User: The target is RNA polymerase factor sigma-70 from Listeria, possibly just one domain of it.

Target sequence: MYNEAKSFSEGAKSDLTNEREQMNEMDLLTLARGGSTDALEYFFDKYQSIVYWKATQYFLQGAEREDLIQEGMIGLFKAIRDFNPEREASFKSFAEICINRQLLSAVKRGSRKKK

Starting nanobody, numbered sequentially along the chain: QVQLVESGGGLVQAGDSLRLSCAASGRTSSDTVDGWFRQALGKEREFVAVIHYSFDSAYYTDSVKGRFTISRDNAKNTVYLQMNSLKPEDTAVYYCARRFSVYGVLFNRPNGYDYWGQGTQVTVSS

Model: None of these binders has been made or tested, so every structure and binding effect here is a prediction.

User: The first round is Gly104→Asn, in the binder's CDR3. The glycine's backbone hydrogen-bonds to target Arg65. What happens?

Model: This is expected to hurt badly, and the starting design remains the baseline. The variant finds no reliable placement on the target. Glycine may allow a backbone turn or close approach that asparagine disrupts.

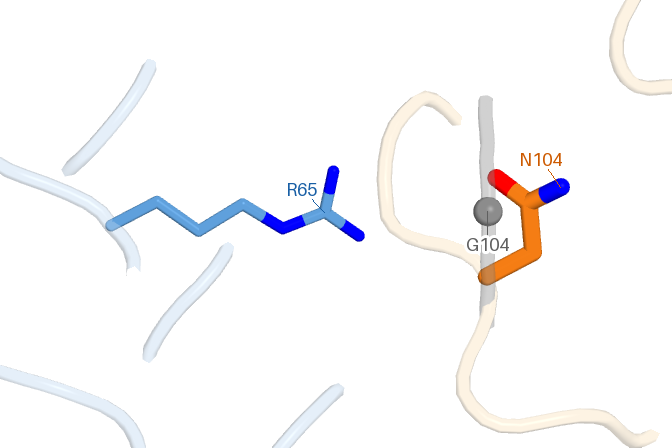
Gly104→Asn overlaid on the earlier pose near target Arg65, with old side chains gray, new ones orange and target residues blue. In every panel, a dashed line is a polar contact in that particular model; a bond that most other predictions lack is treated as absent in the text.

User: What about Phe55→Asn + Tyr59→Asp + Gly104→Lys? Phe55 touches target Ser49, Ile50, Trp53 and Lys92, Tyr59 meets target Trp53 and Gln57, and Gly104 bonds to Arg65.

Model: Together they are expected to hurt severely, leaving no dependable model of the complex. Losing aromatic surface around Trp53 or bringing a positive charge toward Arg65 could be responsible, but the effects can't be separated.

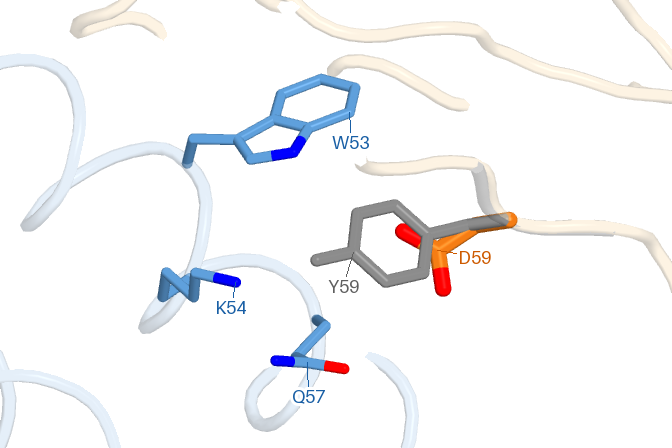
Tyr59→Asp overlaid on the earlier pose, with target Trp53, Lys54 and Gln57.

User: And Phe55→Leu alone, at that CDR2 position against target Ser49, Ile50, Trp53 and Lys92?

Model: It is expected to help, and becomes the baseline. Leucine keeps Ile50, Trp53 and Lys92, and trades Ser49 for target Glu96. Binder Ser54 makes a new hydrogen bond to Lys92, and the backbone of binder Asp56 replaces binder Ser57 in bonding to Trp53. A smaller hydrophobic side chain probably lets the loop settle more comfortably.

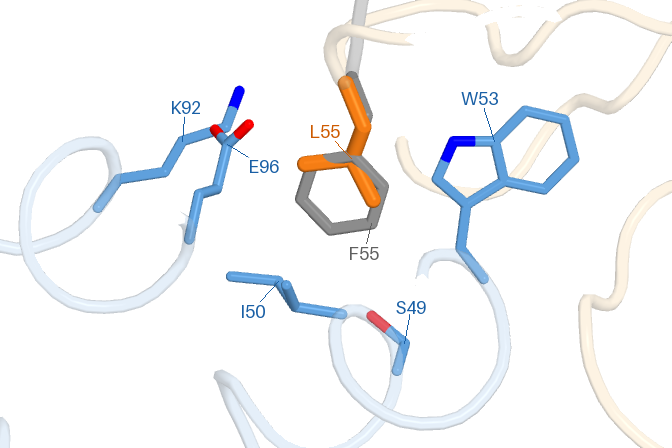
Phe55→Leu among target Ser49, Ile50, Trp53, Lys92 and Glu96.

User: Next is Asp31→Ser + Val33→Ala + Leu55→Ile. In CDR1, Asp31 hydrogen-bonds to target Ser49 and Val33 touches target Trp53, as does Leu55 in CDR2.

Model: Expect this to hurt a great deal, so the baseline stands. No trustworthy binding position emerges. Shortening both CDR1 residues while moving the branch point at 55 may loosen the fit around Ser49 and Trp53.

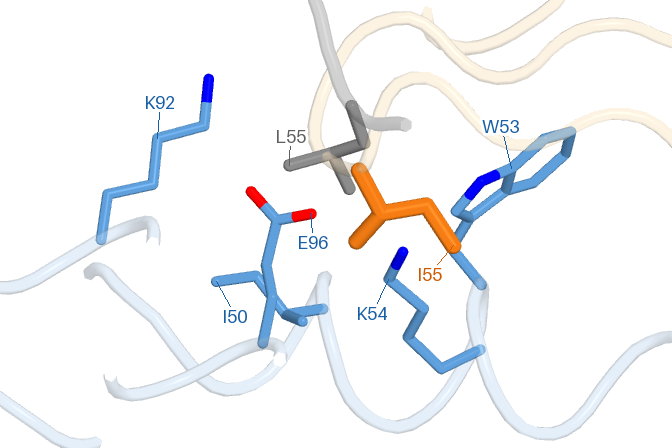
Leu55→Ile overlaid on the earlier pose, with target Ile50, Trp53, Lys92 and Glu96.

User: How does His52→Glu + Ser57→Leu + Leu106→Met fare? His52 rests against target Trp53, Ser57 now hydrogen-bonds to target Lys54, and Leu106 touches target Phe59.

Model: The combination is expected to hurt heavily and is dropped. Its placement is too uncertain to read contacts from. Glutamate is a poor partner for a tryptophan face, and leucine lacks serine's hydroxyl, though neither change is isolated.

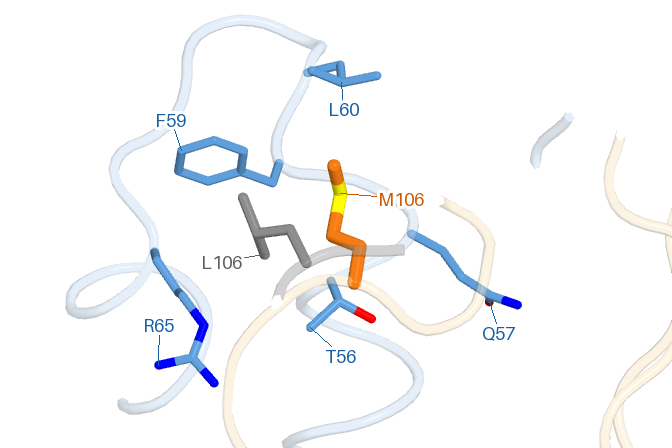
Leu106→Met near target Thr56, Phe59, Leu60 and Arg65.

User: Consider His52→Phe + Leu55→Phe + Tyr103→Arg. His52 and Leu55 both contact target Trp53, while Tyr103 lies against target Ser49 and Tyr52.

Model: These are expected to hurt sharply, and the complex can't be modelled convincingly. The set reverses the helpful change at 55 and may crowd Trp53, while also removing the ring at 103.

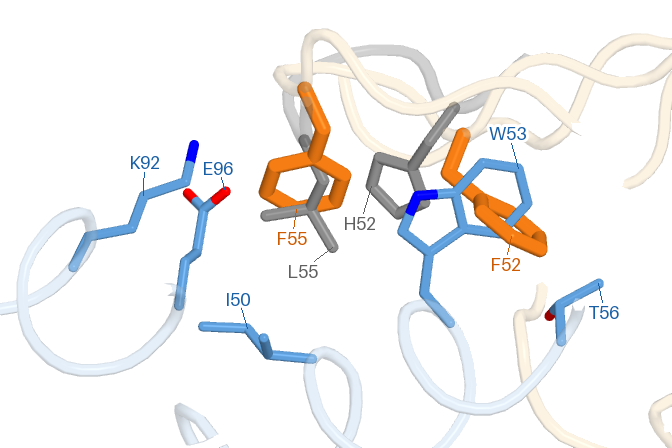
Leu55→Phe and His52→Phe overlaid on the earlier pose, with target Ile50, Trp53 and Lys92.

User: What of His52→Asn + Leu55→Phe + Val102→Ser? Besides the same Trp53 contacts, this alters Val102, which sits against target Ser49 and Tyr52.

Model: It too is expected to hurt greatly, with no stable docking predicted. Small polar residues probably cover the target's aromatic rings poorly. Each set replacing His52 has fared badly, but always with other substitutions present.

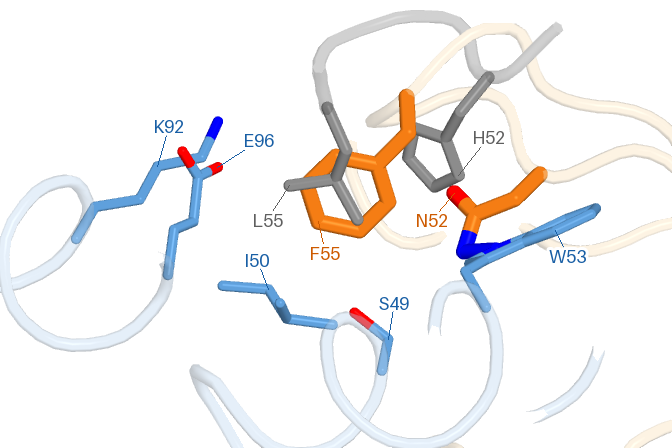
Leu55→Phe and His52→Asn near target Ser49, Ile50, Trp53 and Lys92.

User: Now Tyr59→Leu. In the baseline, this CDR2 tyrosine touches target Trp53, Thr56 and Gln57, and hydrogen-bonds to the Trp53 backbone.

Model: On its own, it is expected to hurt and isn't kept. Leucine retains Thr56 and Gln57 but loses both interactions with Trp53. It has no hydroxyl and is probably too short to reach in this pose.

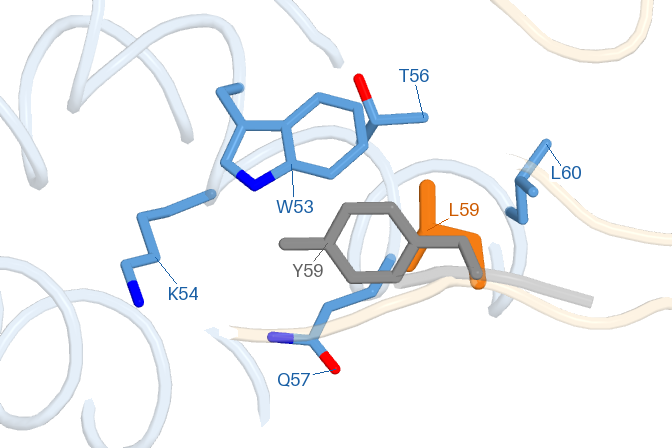
Tyr59→Leu near target Trp53, Thr56, Gln57 and Leu60.

User: What does Tyr103→Phe do, given that the tyrosine contacts target Ser49 and Tyr52?

Model: It is expected to make little difference, so the baseline keeps tyrosine. Phenylalanine holds both contacts and adds target Gln48, suggesting that the hydroxyl contributes little.

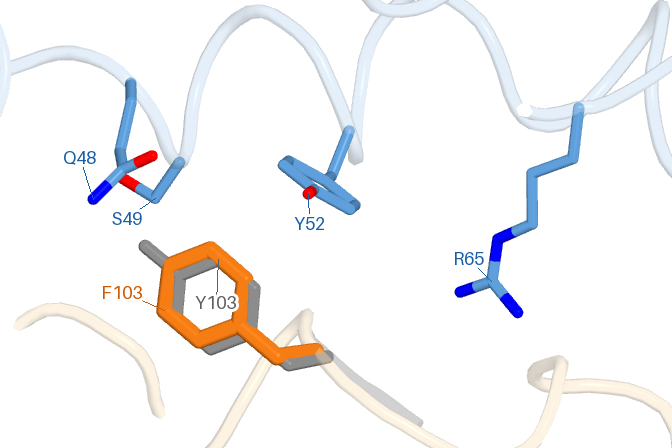
Tyr103→Phe beside target Gln48, Ser49, Tyr52 and Arg65.

User: And Asn108→Tyr, where the CDR3 asparagine touches target Leu60?

Model: That is expected to hurt, and asparagine stays. Tyrosine reaches target Phe59 as well as Leu60, but binder Ser54 loses its hydrogen bond to target Lys92. The bulkier ring may nudge the whole binder, so an extra local contact need not be a gain.

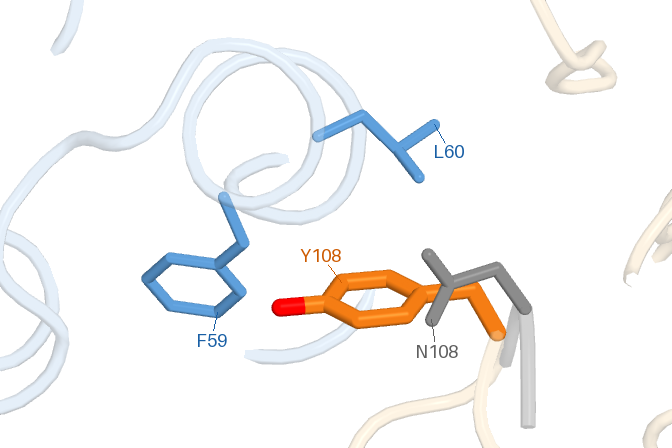
Asn108→Tyr beside target Phe59 and Leu60.

User: How about Leu106→Ile? The leucine leans on target Phe59.

Model: It is expected to hurt considerably and is set aside. Isoleucine still meets Phe59, and binder Tyr59 gains target Leu60, but binder Ser54 loses its bond to target Lys92 and binder Tyr103 leaves target Ser49. An unfavorable approach between binder Asp56 and target Glu96 also disappears, so the contacts don't fully explain the drop. Branching next to the backbone may distort CDR3.

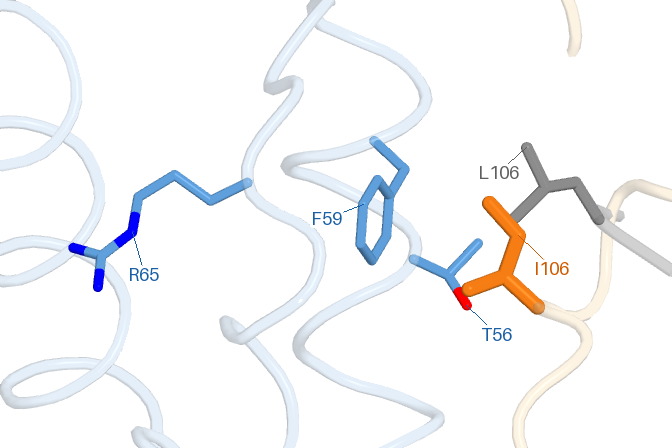
Leu106→Ile with target Thr56, Phe59 and Arg65.

User: Take Tyr103→Trp, again replacing the ring against target Ser49 and Tyr52.

Model: This one is expected to hurt, leaving the baseline unchanged. Tryptophan touches only target Gln48. Since phenylalanine is tolerated, the larger double ring probably doesn't fit the same space.

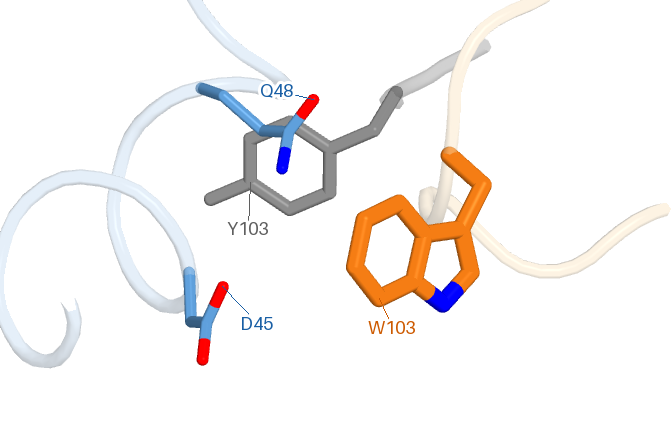
Tyr103→Trp near target Asp45 and Gln48, with the old binder overlaid on the new pose.

User: What about Tyr59→Leu + Val105→Met + Arg109→Glu? Tyr59 contacts target Trp53, Thr56 and Gln57, while the two CDR3 residues have no consistent target partner.

Model: The trio is expected to help and forms the new baseline. Glu109 makes a salt bridge with target Arg65, and Met105 grazes Arg65 and target Tyr52. The binder shifts, with Leu59 now touching Trp53, Thr56, Gln57 and target Leu60.

Binder His52 gains a hydrogen bond to target Ser49, binder Ser57 meets Trp53, and binder Val102 reaches target Gln48. The binder's Asp31 and Ser54 lose their hydrogen bonds, and its Val33 leaves Trp53. Charge pairing is a plausible reason for the gain, but it isn't isolated. Since Tyr59→Leu alone is unfavorable, the accompanying substitutions appear to matter.

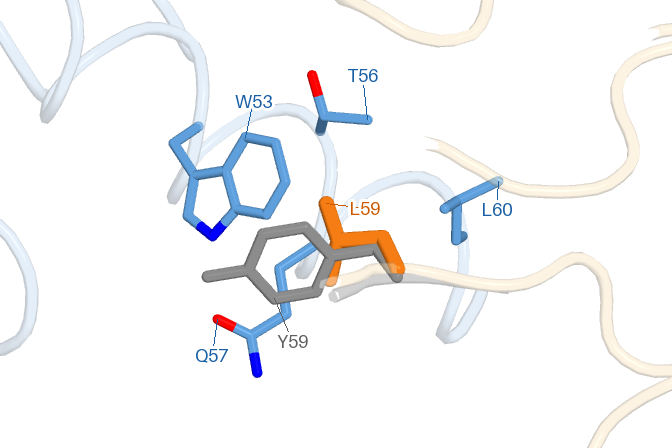
Tyr59→Leu with target Trp53, Thr56, Gln57 and Leu60, the old binder overlaid on the new pose.

User: Then Tyr53→Ser, at a binder CDR2 position with no lasting target contact?

Model: It is expected to help and joins the baseline. Serine makes no regular contact either, while binder Ser57 leaves target Trp53 and binder Val102 leaves target Ser49. The contacts don't explain the gain; an effect on loop shape is possible.

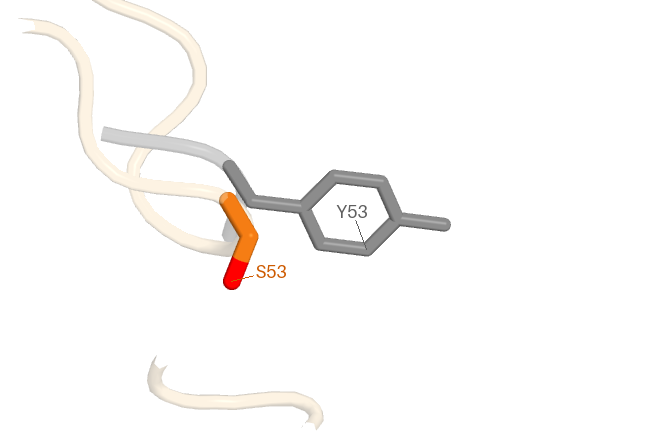
Tyr53→Ser, with no target residue close enough to be drawn.

User: Next comes Asp31→Phe + Val50→Ala + Gly104→Val. In this baseline, Asp31 again hydrogen-bonds to target Ser49, Val50 touches target Trp53, and the Gly104 backbone bonds to target Tyr52 and Arg65.

Model: They are expected to hurt substantially and aren't carried forward. Phe31 lies against target Lys46 instead, Ala50 still meets Trp53, and Val104 keeps only the Arg65 bond. Binder Val33 and Val102 regain Trp53 and Ser49, respectively, but binder Glu109 loses its salt bridge. The lost polar interactions probably outweigh the added packing.

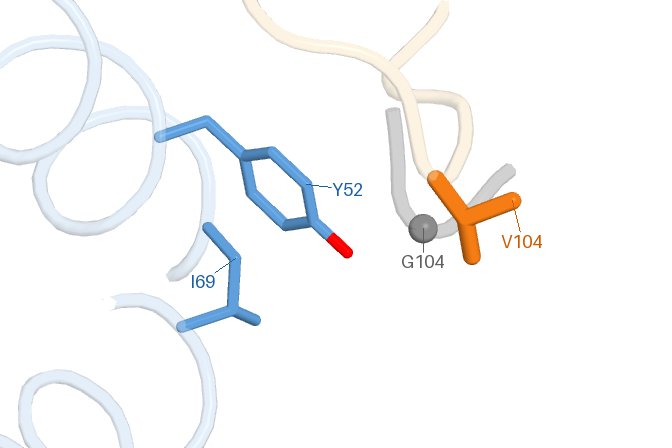
Gly104→Val near target Tyr52 and Ile69.

User: And Ala58→Gly + Leu106→Ile + Phe107→Met? Ala58 only brushes target Trp53. Leu106 now nestles among target Ala55, Thr56, Phe59 and Ile69. Phe107 touches target Tyr52, Trp53 and Thr56, its backbone bonding to Thr56.

Model: This is expected to hurt markedly, yielding no credible bound arrangement, and the baseline holds. Isoleucine at 106 is already unfavorable alone in an earlier baseline, and losing the neighboring ring may further weaken this hydrophobic cluster.

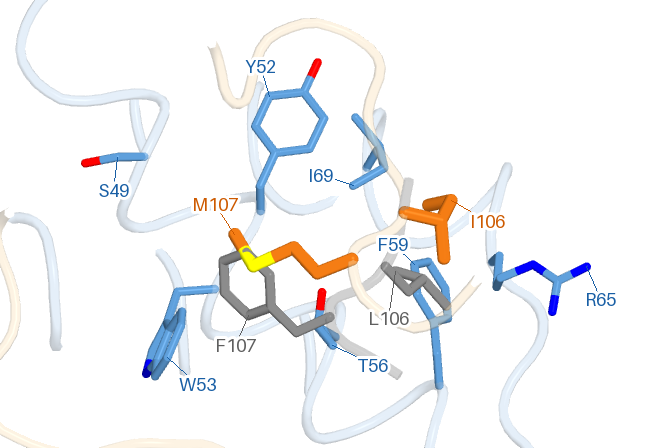
Leu106→Ile and Phe107→Met with target Tyr52, Trp53, Thr56, Phe59 and Ile69.

User: What happens with Gly104→Glu, replacing the glycine that bonds to target Tyr52 and Arg65?

Model: It is expected to hurt, so glycine stays. Glutamate loses both backbone hydrogen bonds and only skims Tyr52. Even a charge complementary to Arg65 doesn't compensate, which suggests that this spot accommodates side chains poorly.

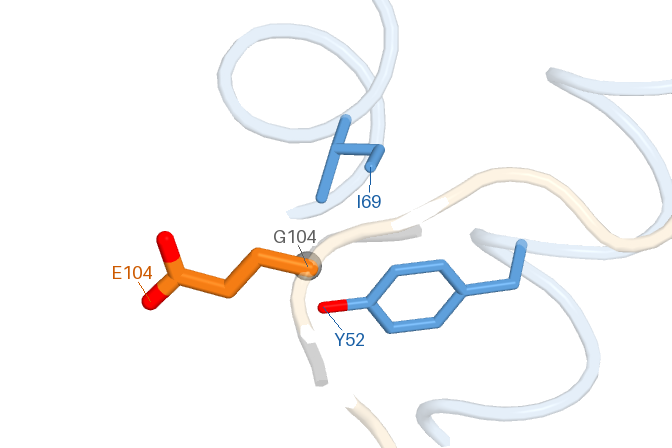
Gly104→Glu near target Tyr52 and Ile69.

User: Which design comes out best overall?

Model: The one carrying Tyr53→Ser + Phe55→Leu + Tyr59→Leu + Val105→Met + Arg109→Glu. It is predicted to bind far better than the start, with a confidently modelled interface.

Its sequence is: QVQLVESGGGLVQAGDSLRLSCAASGRTSSDTVDGWFRQALGKEREFVAVIHSSLDSALYTDSVKGRFTISRDNAKNTVYLQMNSLKPEDTAVYYCARRFSVYGMLFNEPNGYDYWGQGTQVTVSS

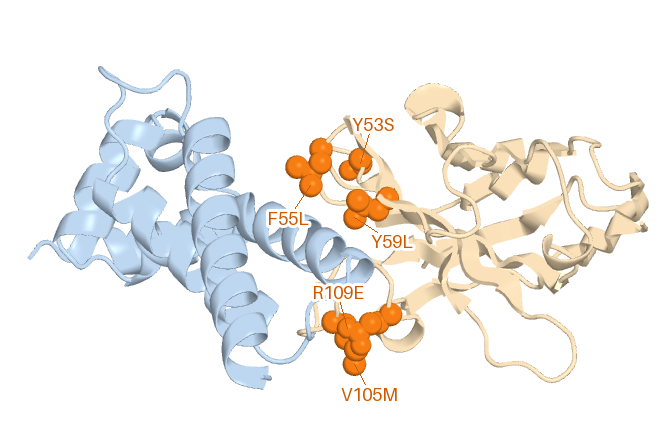
The final complex, with the target pale blue, the binder pale orange and side chains that differ from the start as orange spheres.

User: What does this target want from a binder?

Model: The predictions favor hydrophobic coverage of the target helix bearing Tyr52, Trp53 and Thr56. Binder Val50, His52, Leu55, Leu59 and Phe107 surround Trp53, and binder Val102 covers Gln48 and Tyr52. Binder Leu106 and Asn108 meet target Phe59, with Asn108 and framework Phe47 reaching target Leu60. Leucine is preferred to phenylalanine at binder position 55 and to isoleucine at 106, while leucine at 59 is favored only alongside the changes at 105 and 109.

Polar contacts flank this patch. Binder Asp31 and His52 hydrogen-bond to target Ser49, the Gly104 backbone bonds to target Tyr52 and Arg65, and binder Glu109 pairs with Arg65. Away from the contacts, serine is preferred to tyrosine at binder position 53.

On the binder, the predictions argue against replacing Gly104, branching near the backbone at 106, or adding bulk with tryptophan at 103 or tyrosine at 108. More tentatively, since the evidence comes from combined substitutions, they favor keeping His52 and Phe107 and avoiding small polar or acidic replacements around target Trp53.